# Fitting a nanobody to a repressor domain from Veronia pacifica

An isoleucine on a beta strand marked the middle of the site, met by the nanobody through both its backbone and its side chain. It belonged to the target, the bacteriophage CI repressor C-terminal domain-containing protein of Veronia pacifica, possibly represented here by a single domain.

Target sequence: MDFYGLTESNALIVEQSDNRYFIDQSETKPTSGKYRIDIEGSLSVNQIQRLPGKLVIDFNGERLELAESDIKVLGRVAMTMSKD

Starting nanobody, numbered sequentially along the chain: QVQLVESGGGSVQAGGSLRLSCVASGDTDSIDLLGWFRQAPGKEREGVAALDTRDGSTYYADSVKGRFTVSLDNAKNTVYLQMNSLKPEDTALYYCAAFILISSTGNEGLYYTYWGQGTQVTVSA

Backbone model:
């Protein structure tokens, strides 16, 4: 714990392409945004859009429509910074 | 343990410039990433700029690219944020943060995170 009253904490940072994604692992119910996800053991950070009854994911440049049960959402990208 | 003290905040008109400083003390040789984050009233904290201390790589939010520059003076354990072409949308409390790697697997890492108390930047139209 630092002396300014701020709590020492842990951050999960994912490097993908030229981006650093800071992951909030407590947010696992996807709405719209970037998320760390697991599709059949394949971990990645992808844009998700929620539609009635399904999720739309931009995966490797391809639009995939999946049931929510077809993926594990491991956390929301809270902050993004990209390499200059 | 890492302690971070920010300075250099203030009020400036749009189009102006400010330079923020953050002095790190304590276990500074272990710091792997140093960065700047900001939070405006009613908004979530967001990343602004960061510097990887081992290879010198710099990272920026898209909203500040070309206007802000992060840099490090190792001799003074001080990270800077040069902010040019400031806009009212840059108004926020700016925090310095330091990250020390705990463990890594593949393309992800878990870090201890240390935060300063912040310095206010206000940009008037």
């Amino acid at each position: 714990m630092d002396f300014y009253g701020l709590t020492e904490s842990n951050a999960l940072i994912v490097e993908q392409s030229d981006n650093r994604y800071f992951i909030d692992q407590s947010e696992t119910k996807p709405t719209s945004g970037k998320y760390r996800i697991d599709i059949e053991g394949s971990l990645s950070v992808n844009q998700i859009q929620r539609l009635p009854g399904k999720l739309v994911i931009d995966f490797n440049g391809e639009r995939l429509e999946l049931a929510e049960s077809d993926i594990k959402v491991l956390g929301r990208v809270a902050m993004t910074m990209s390499k200059d | 343990q890492v302690q971070l003290v920010e300075s250099g905040g203030g009020s400036v008109q749009a189009g102006g410039s400010l330079r923020l400083s953050c002095v790190a003390s304590g276990d500074t040789d272990s710091i792997d990433l140093l960065g700047w984050f900001r939070q405006a009233p009613g908004k979530e904290r967001e990343g602004v700029a960061a510097l990887d201390t081992r290879d010198g790589s710099t990272y920026y939010a898209d909203s500040v690219k070309g206007r802000f520059t992060v840099s490090l003076d190792n001799a003074k354990n001080t990270v800077y944020l040069q902010m040019n072409s400031l806009k009212p949308e840059d108004t926020a409390l700016y925090y310095c943060a330091a990250f020390i790697l705990i463990s890594s697997t593949g393309n992800e890492g878990l870090y201890y995170t240390y935060w300063g108390q912040g310095t206010q930047v206000t940009v008037s139209a």

All structures and outcomes below were computed predictions, and real binding may differ.

At the start, the binder's CDR3 loop ran alongside the target strand from Ser9 to Glu15, which included that isoleucine, Ile13. CDR2 and nearby framework residues covered a second patch around target Arg20, Phe22 and Met81. Each trial mutated the incumbent, the best design so far, and was judged against it.

## Trial 1: E108R and Y111L

The thing to know about E108R with Y111L is that the pair greatly weakened the predicted interaction. In CDR3, Glu108 had formed a salt bridge with target Arg36, while Tyr111 had lain against target Ile13 and shared a backbone hydrogen bond with Ala11. The variant could not be placed reliably. Charge repulsion and loss of the ring were both plausible causes, but could not be separated. Both mutations were dropped.

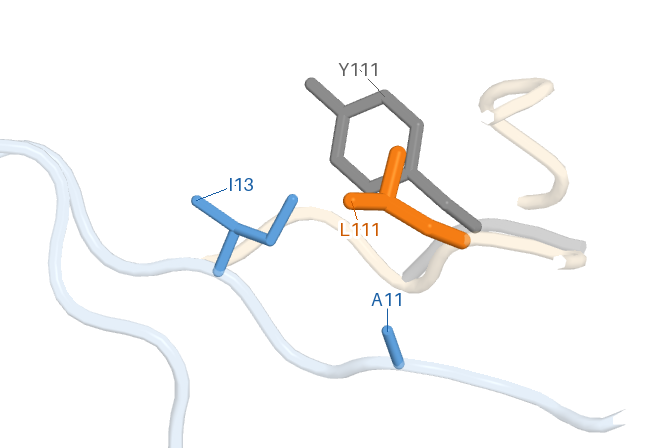
Y111L laid onto the earlier design's pose near target Ala11 and Ile13, with the old side chain gray, the new one orange and target residues blue. Each close-up shows one of several predicted models, with close polar atoms joined by dashes; some don't hold up in repeat predictions, and the text doesn't count them.

## Trial 2: Y111M

The Y111M variant's predicted affinity decreased. Methionine kept the backbone bond to target Ala11 and still touched Ile13, but the binder shifted. Its Phe37 and Ala50 lost contact with target Met81, and its Glu44 approached the like-charged target Glu27. The flat tyrosine ring may have helped seat the whole nanobody, and it stayed.

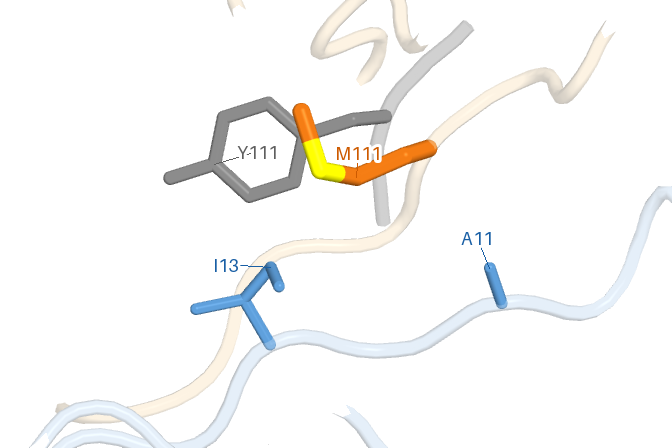
Y111M beside target Ala11 and Ile13.

## Trial 3: T58K

The T58K mutation left computed affinity about the same. This CDR2 position bonded to target Asp84 backbone to backbone, which lysine did just as threonine had. The added positive charge formed no salt bridge with the aspartate, and the incumbent stood.

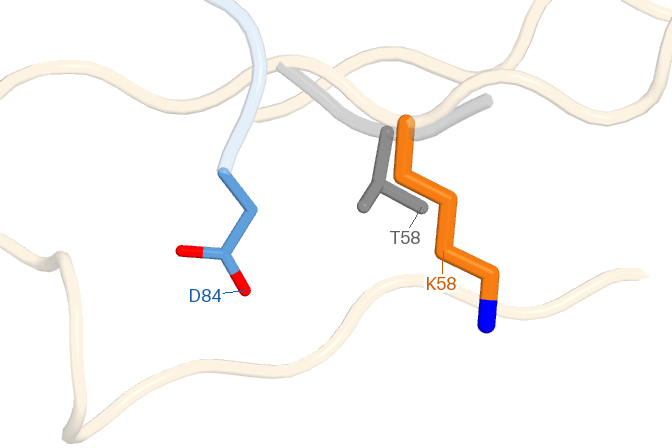
T58K beside target Asp84.

## Trial 4: G109L

With G109L, the target was expected to be held more weakly. Leucine preserved this CDR3 position's backbone bond to target Ile13 and added packing against Ile13 and Glu15. Elsewhere, however, binder Ala50, Lys65 and Glu108 lost packing with target Met81, Ser82 and Val14, respectively. Accommodating leucine's reach may have cost more than it offered, so glycine remained.

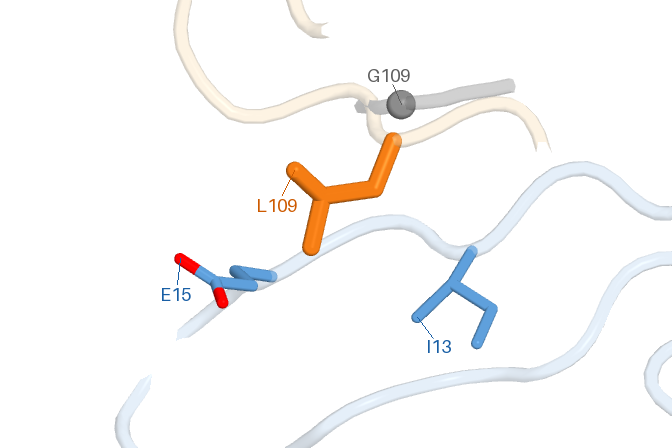
G109L with target Ile13 and Glu15.

## Trial 5: Y59F

Y59F stabilized the modelled complex. In CDR2, Tyr59 had hydrogen-bonded to target Arg20 while resting against Arg20, Met81, Ser82 and Lys83. Phenylalanine kept that packing without the hydroxyl. Binder Lys65 gained a bond to the backbone of target Lys83, although binder Asp52 lost its salt bridge to Arg20 and Thr58 its bond to Asp84. The ring apparently mattered more than these polar links, and Y59F entered the incumbent.

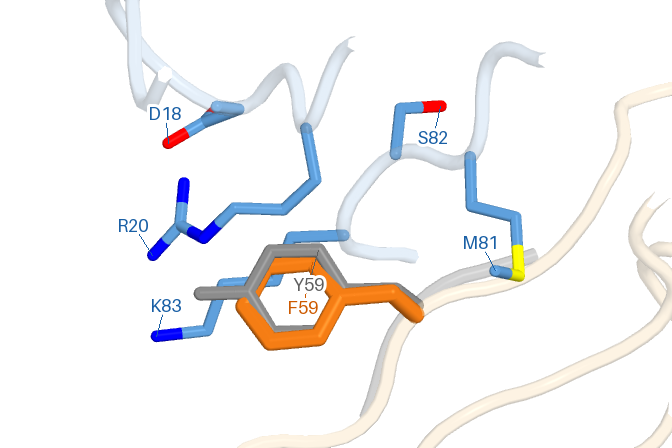
Y59F among target Asp18, Arg20, Met81, Ser82 and Lys83.

## Trial 6: Y112N

Modelling Y112N suggested essentially unchanged binding. The CDR3 tyrosine had only grazed target Ser9 and Asn10, whereas asparagine formed a hydrogen bond to Asn10. Such a bond replaces bonds to water and may therefore bring little net gain. The mutation was not kept.

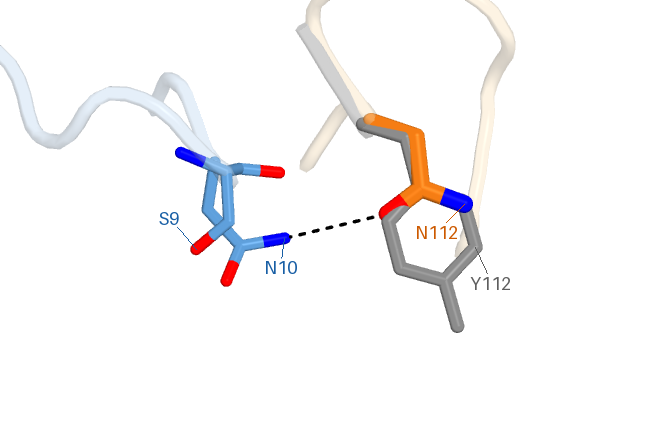
Y112N near target Ser9 and Asn10.

## Trial 7: F59N

The point about F59N is that it weakened the predicted interaction. Asparagine hydrogen-bonded to target Arg20 and the backbone of Ser82, and binder Asp52 regained its salt bridge. Yet the packing against Arg20 disappeared, as did the backbone bond between binder Thr113 and target Ser9. Together with Y59F, this suggested that a nonpolar ring suited the position better than hydrogen bonding did. Phe59 stayed.

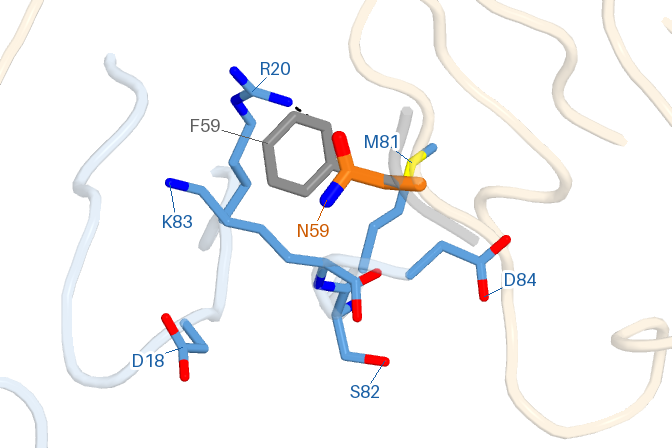
F59N with target Asp18, Arg20 and Met81 through Asp84.

## Trial 8: A50G

The A50G variant's computed affinity was maintained. The methyl group of Ala50, in CDR2, had rested on target Met81, which glycine hardly reached. That small contact seemed dispensable, but removing it offered no advantage, and alanine was retained.

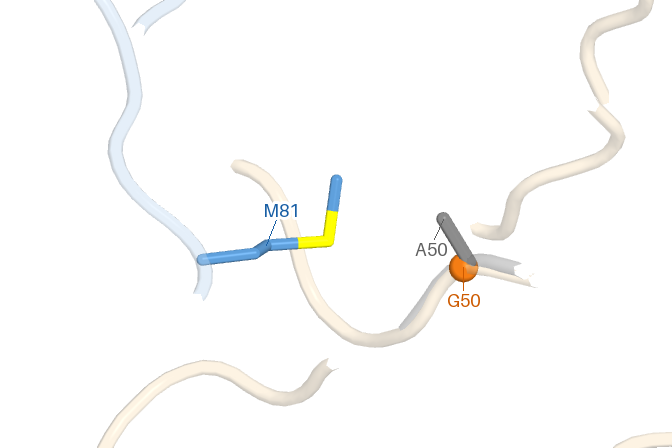
A50G beside target Met81.

## Trial 9: Y111V

The Y111V mutation severely compromised predicted affinity. Tyr111 had covered target Ile13 and bonded to the backbone of Ala11, but with valine no trustworthy arrangement emerged. A short, branched side chain probably replaced the ring even less well than the longer methionine had, implying that hydrophobicity alone was insufficient. The incumbent kept its tyrosine.

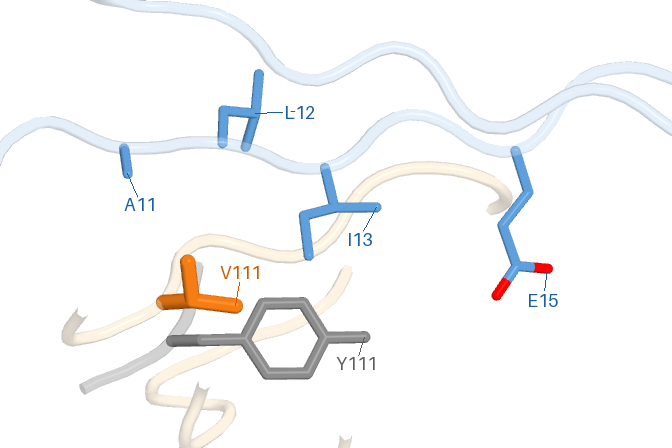
Y111V with target Ala11, Leu12, Ile13 and Glu15.

## Trial 10: F99P

Had F99P been adopted, the predicted hold on the target would have been far weaker. Phe99, in CDR3, had sat on a hydrophobic patch formed by target Ala11, Ile13 and Phe22. The proline variant yielded no dependable complex to inspect. Proline both removes the aromatic ring and constrains the backbone, and either could have done harm.

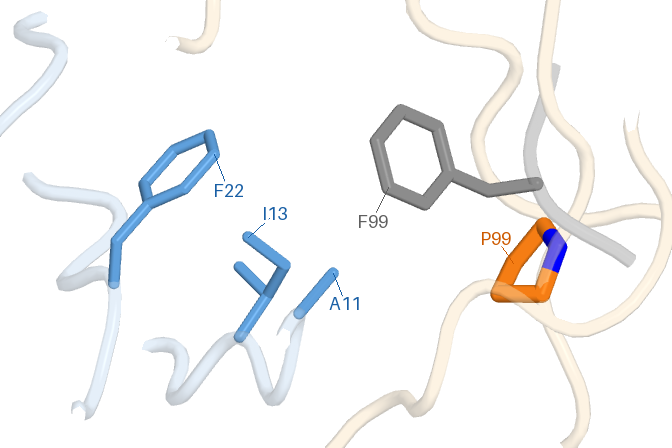
F99P with target Ala11, Ile13 and Phe22.

## Trial 11: E108D

E108D left the modelled complex about as stable as before. The shorter acid preserved the salt bridge to target Arg36, while trading packing against Val14 and Arg36 for contact with Leu12. In this setting, charge seemed to count for more than length. The incumbent still carried only Y59F.

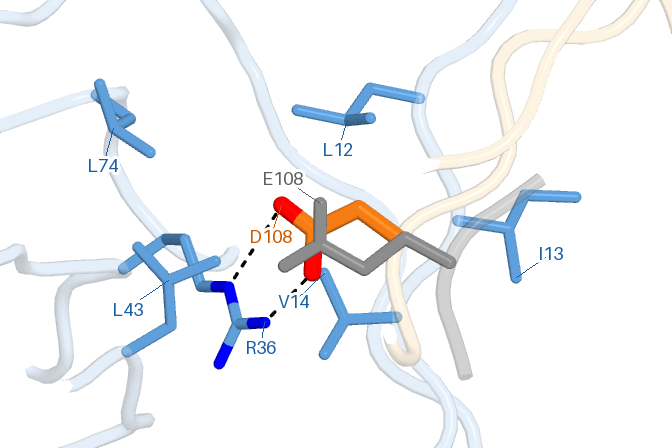
E108D with nearby target residues including Leu12, Val14 and Arg36.

## Trial 12: F99I and L110G

Predictions for F99I with L110G suggested much poorer binding. Binder Phe99 had spanned target Ala11, Ile13 and Phe22, while Leu110 had merely brushed Asn10, Ala11 and Leu12. No convincing placement was found for the variant. Losing the ring would fit the proline result, but glycine could also have loosened CDR3, so neither mutation could be blamed alone. Both were discarded.

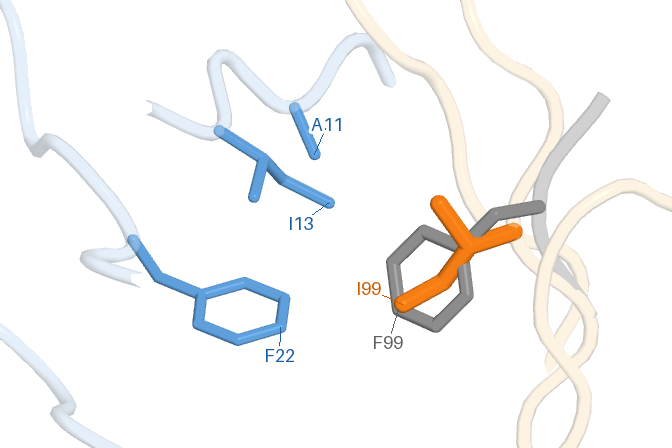
F99I laid onto the earlier design's pose, with target Ala11, Ile13 and Phe22.

## Trial 13: G109V and T113V

The thing to know about G109V with T113V is that together they strengthened the predicted interaction. Both CDR3 positions kept their backbone bonds to the target strand. Val109 added packing against target Glu15, and Val113 exchanged threonine's side-chain hydrogen bond to Ser9 for packing against Ser9 and Ala11. Binder Tyr111 and Tyr112 gained hydrogen bonds to target Glu15 and Glu8, respectively, although Asn107 lost some contact with Glu15.

Valine favors extended strands and is shorter than leucine, which might explain the contrast with G109L. Neither valine was tested alone, and both joined the incumbent.

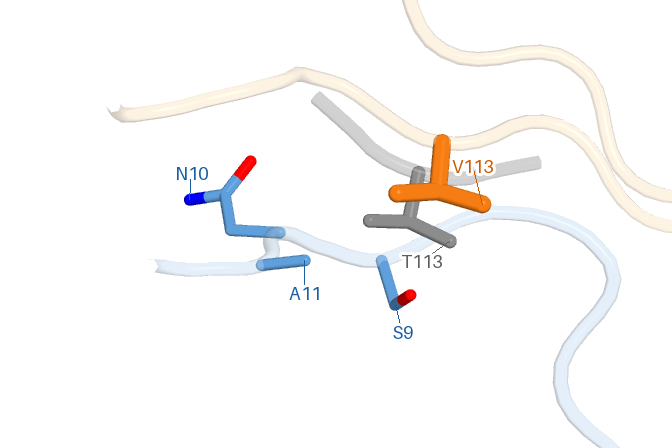
T113V beside target Ser9, Asn10 and Ala11.

## Trial 14: E108D

On the incumbent carrying both valines, the E108D variant's predicted affinity increased. Aspartate kept the salt bridge to target Arg36 without glutamate's packing against it, and binder Asn107 settled back against target Glu15. The same mutation had been neutral earlier, so the valines, one of them immediately adjacent, may have changed which length fitted best. Asp108 was carried forward.

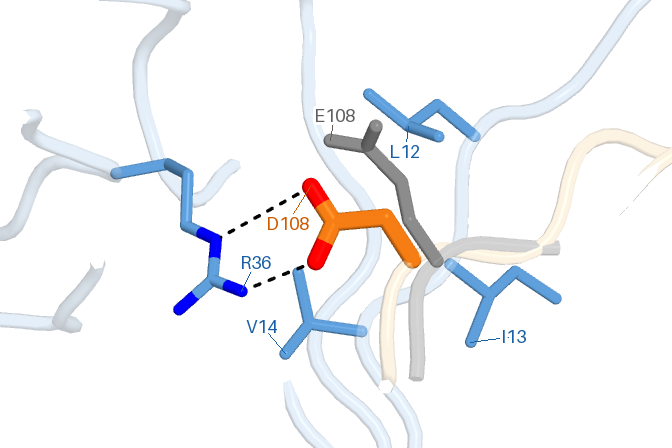
E108D with target Leu12, Ile13, Val14 and Arg36.

## Trial 15: Y112R

The Y112R mutation spared computed affinity without raising it. Tyr112 had by now been leaning on target Glu8 and hydrogen-bonding to it. Arginine bonded to Asn10 instead of pairing with that acid, and binder Phe99 lost contact with target Ala11. The exchange apparently balanced out, and tyrosine remained.

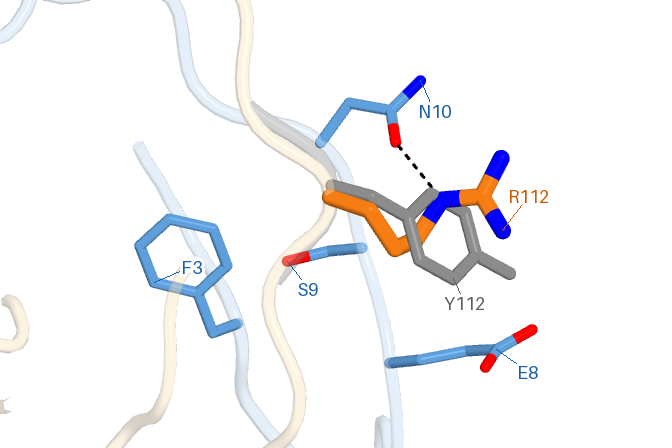
Y112R near target Phe3, Glu8, Ser9 and Asn10.

## Trial 16: I102E

With I102E, the target was expected to be held about equally tightly. Ile102, in CDR3, had scarcely met target Asn10, and glutamate formed a hydrogen bond to it. Meanwhile, binder Tyr112 let go of target Glu8, and Trp115 lost its backbone bond to target Thr7. These losses may have cancelled the gain, and the mutation was set aside.

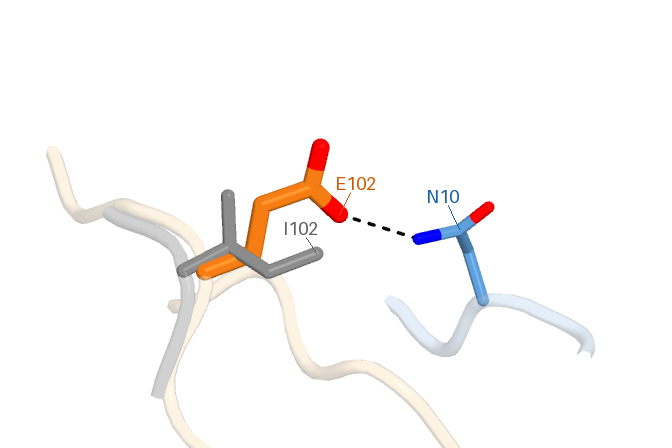
I102E beside target Asn10.

## Trial 17: L110F and V113I

L110F with V113I left the modelled stability of the complex essentially unchanged. Phe110 lay against target Leu12 as leucine had. Ile113 kept the backbone bond to target Ser9 and the packing against Ser9 and Asn10, but both it and binder Phe99 lost touch with Ala11. Extra bulk brought no evident benefit, and neither mutation was kept.

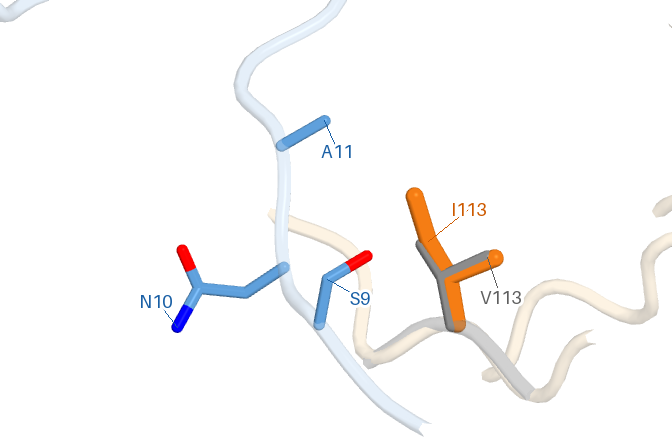
V113I beside target Ser9, Asn10 and Ala11.

## Trial 18: N107Y

Modelling N107Y suggested little change in binding. The backbone bond from this CDR3 position to target Glu15 survived, while side-chain packing moved from Glu15 to Gln16. The position probably contributed mainly through its backbone, and Asn107 stayed.

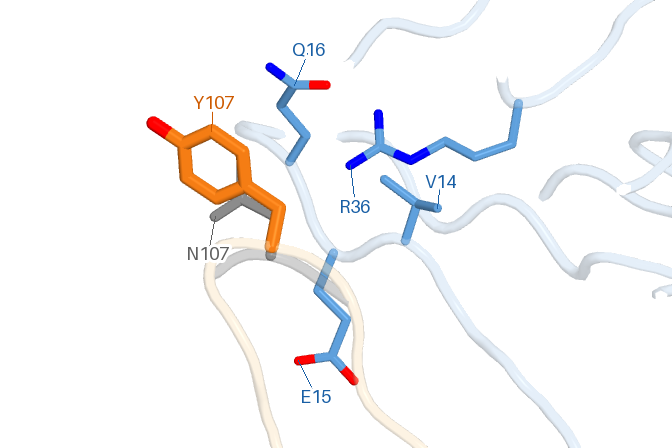
N107Y with target Val14, Glu15, Gln16 and Arg36.

## The resulting design

The best design overall carried Y59F, E108D, G109V and T113V. It was predicted to bind far better than the starting nanobody, although confidence in its modelled interface was only moderate.

Final sequence: QVQLVESGGGSVQAGGSLRLSCVASGDTDSIDLLGWFRQAPGKEREGVAALDTRDGSTFYADSVKGRFTVSLDNAKNTVYLQMNSLKPEDTALYYCAAFILISSTGNDVLYYVYWGQGTQVTVSA

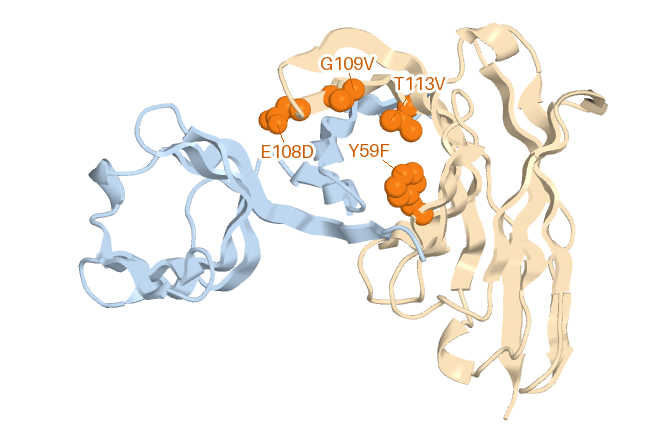
The whole final complex, with the target pale blue, the binder pale orange and the side chains from Y59F, E108D, G109V and T113V as orange spheres.

## What this target wants from a binder

The predictions favored a CDR3 that paired with the target as an extra strand, with binder positions 107, 109, 111 and 113 bonding to the backbones of target Glu15, Ile13, Ala11 and Ser9. Over this pairing they favored aromatic rings, Phe99 and Tyr111, against target Ile13. Valines at 109 and 113 helped when introduced together. An acid at 108 suited target Arg36, with aspartate preferred once the valines were present.

At the second patch, they favored phenylalanine at binder position 59, lying against target Arg20 and Met81 through Lys83. Framework Phe37, Tyr60 and Lys65 also contacted this patch, though they were never mutated.

The changes to avoid, by these predictions, were replacing the rings at 59, 99 or 111 with nonaromatic residues and placing leucine at 109. Arginine at 108 was suspect, but was tested only alongside another mutation. Positions 50, 58, 102, 107 and 112 tolerated the substitutions tried without benefiting, and an added hydrogen bond was not in itself enough to improve predicted binding.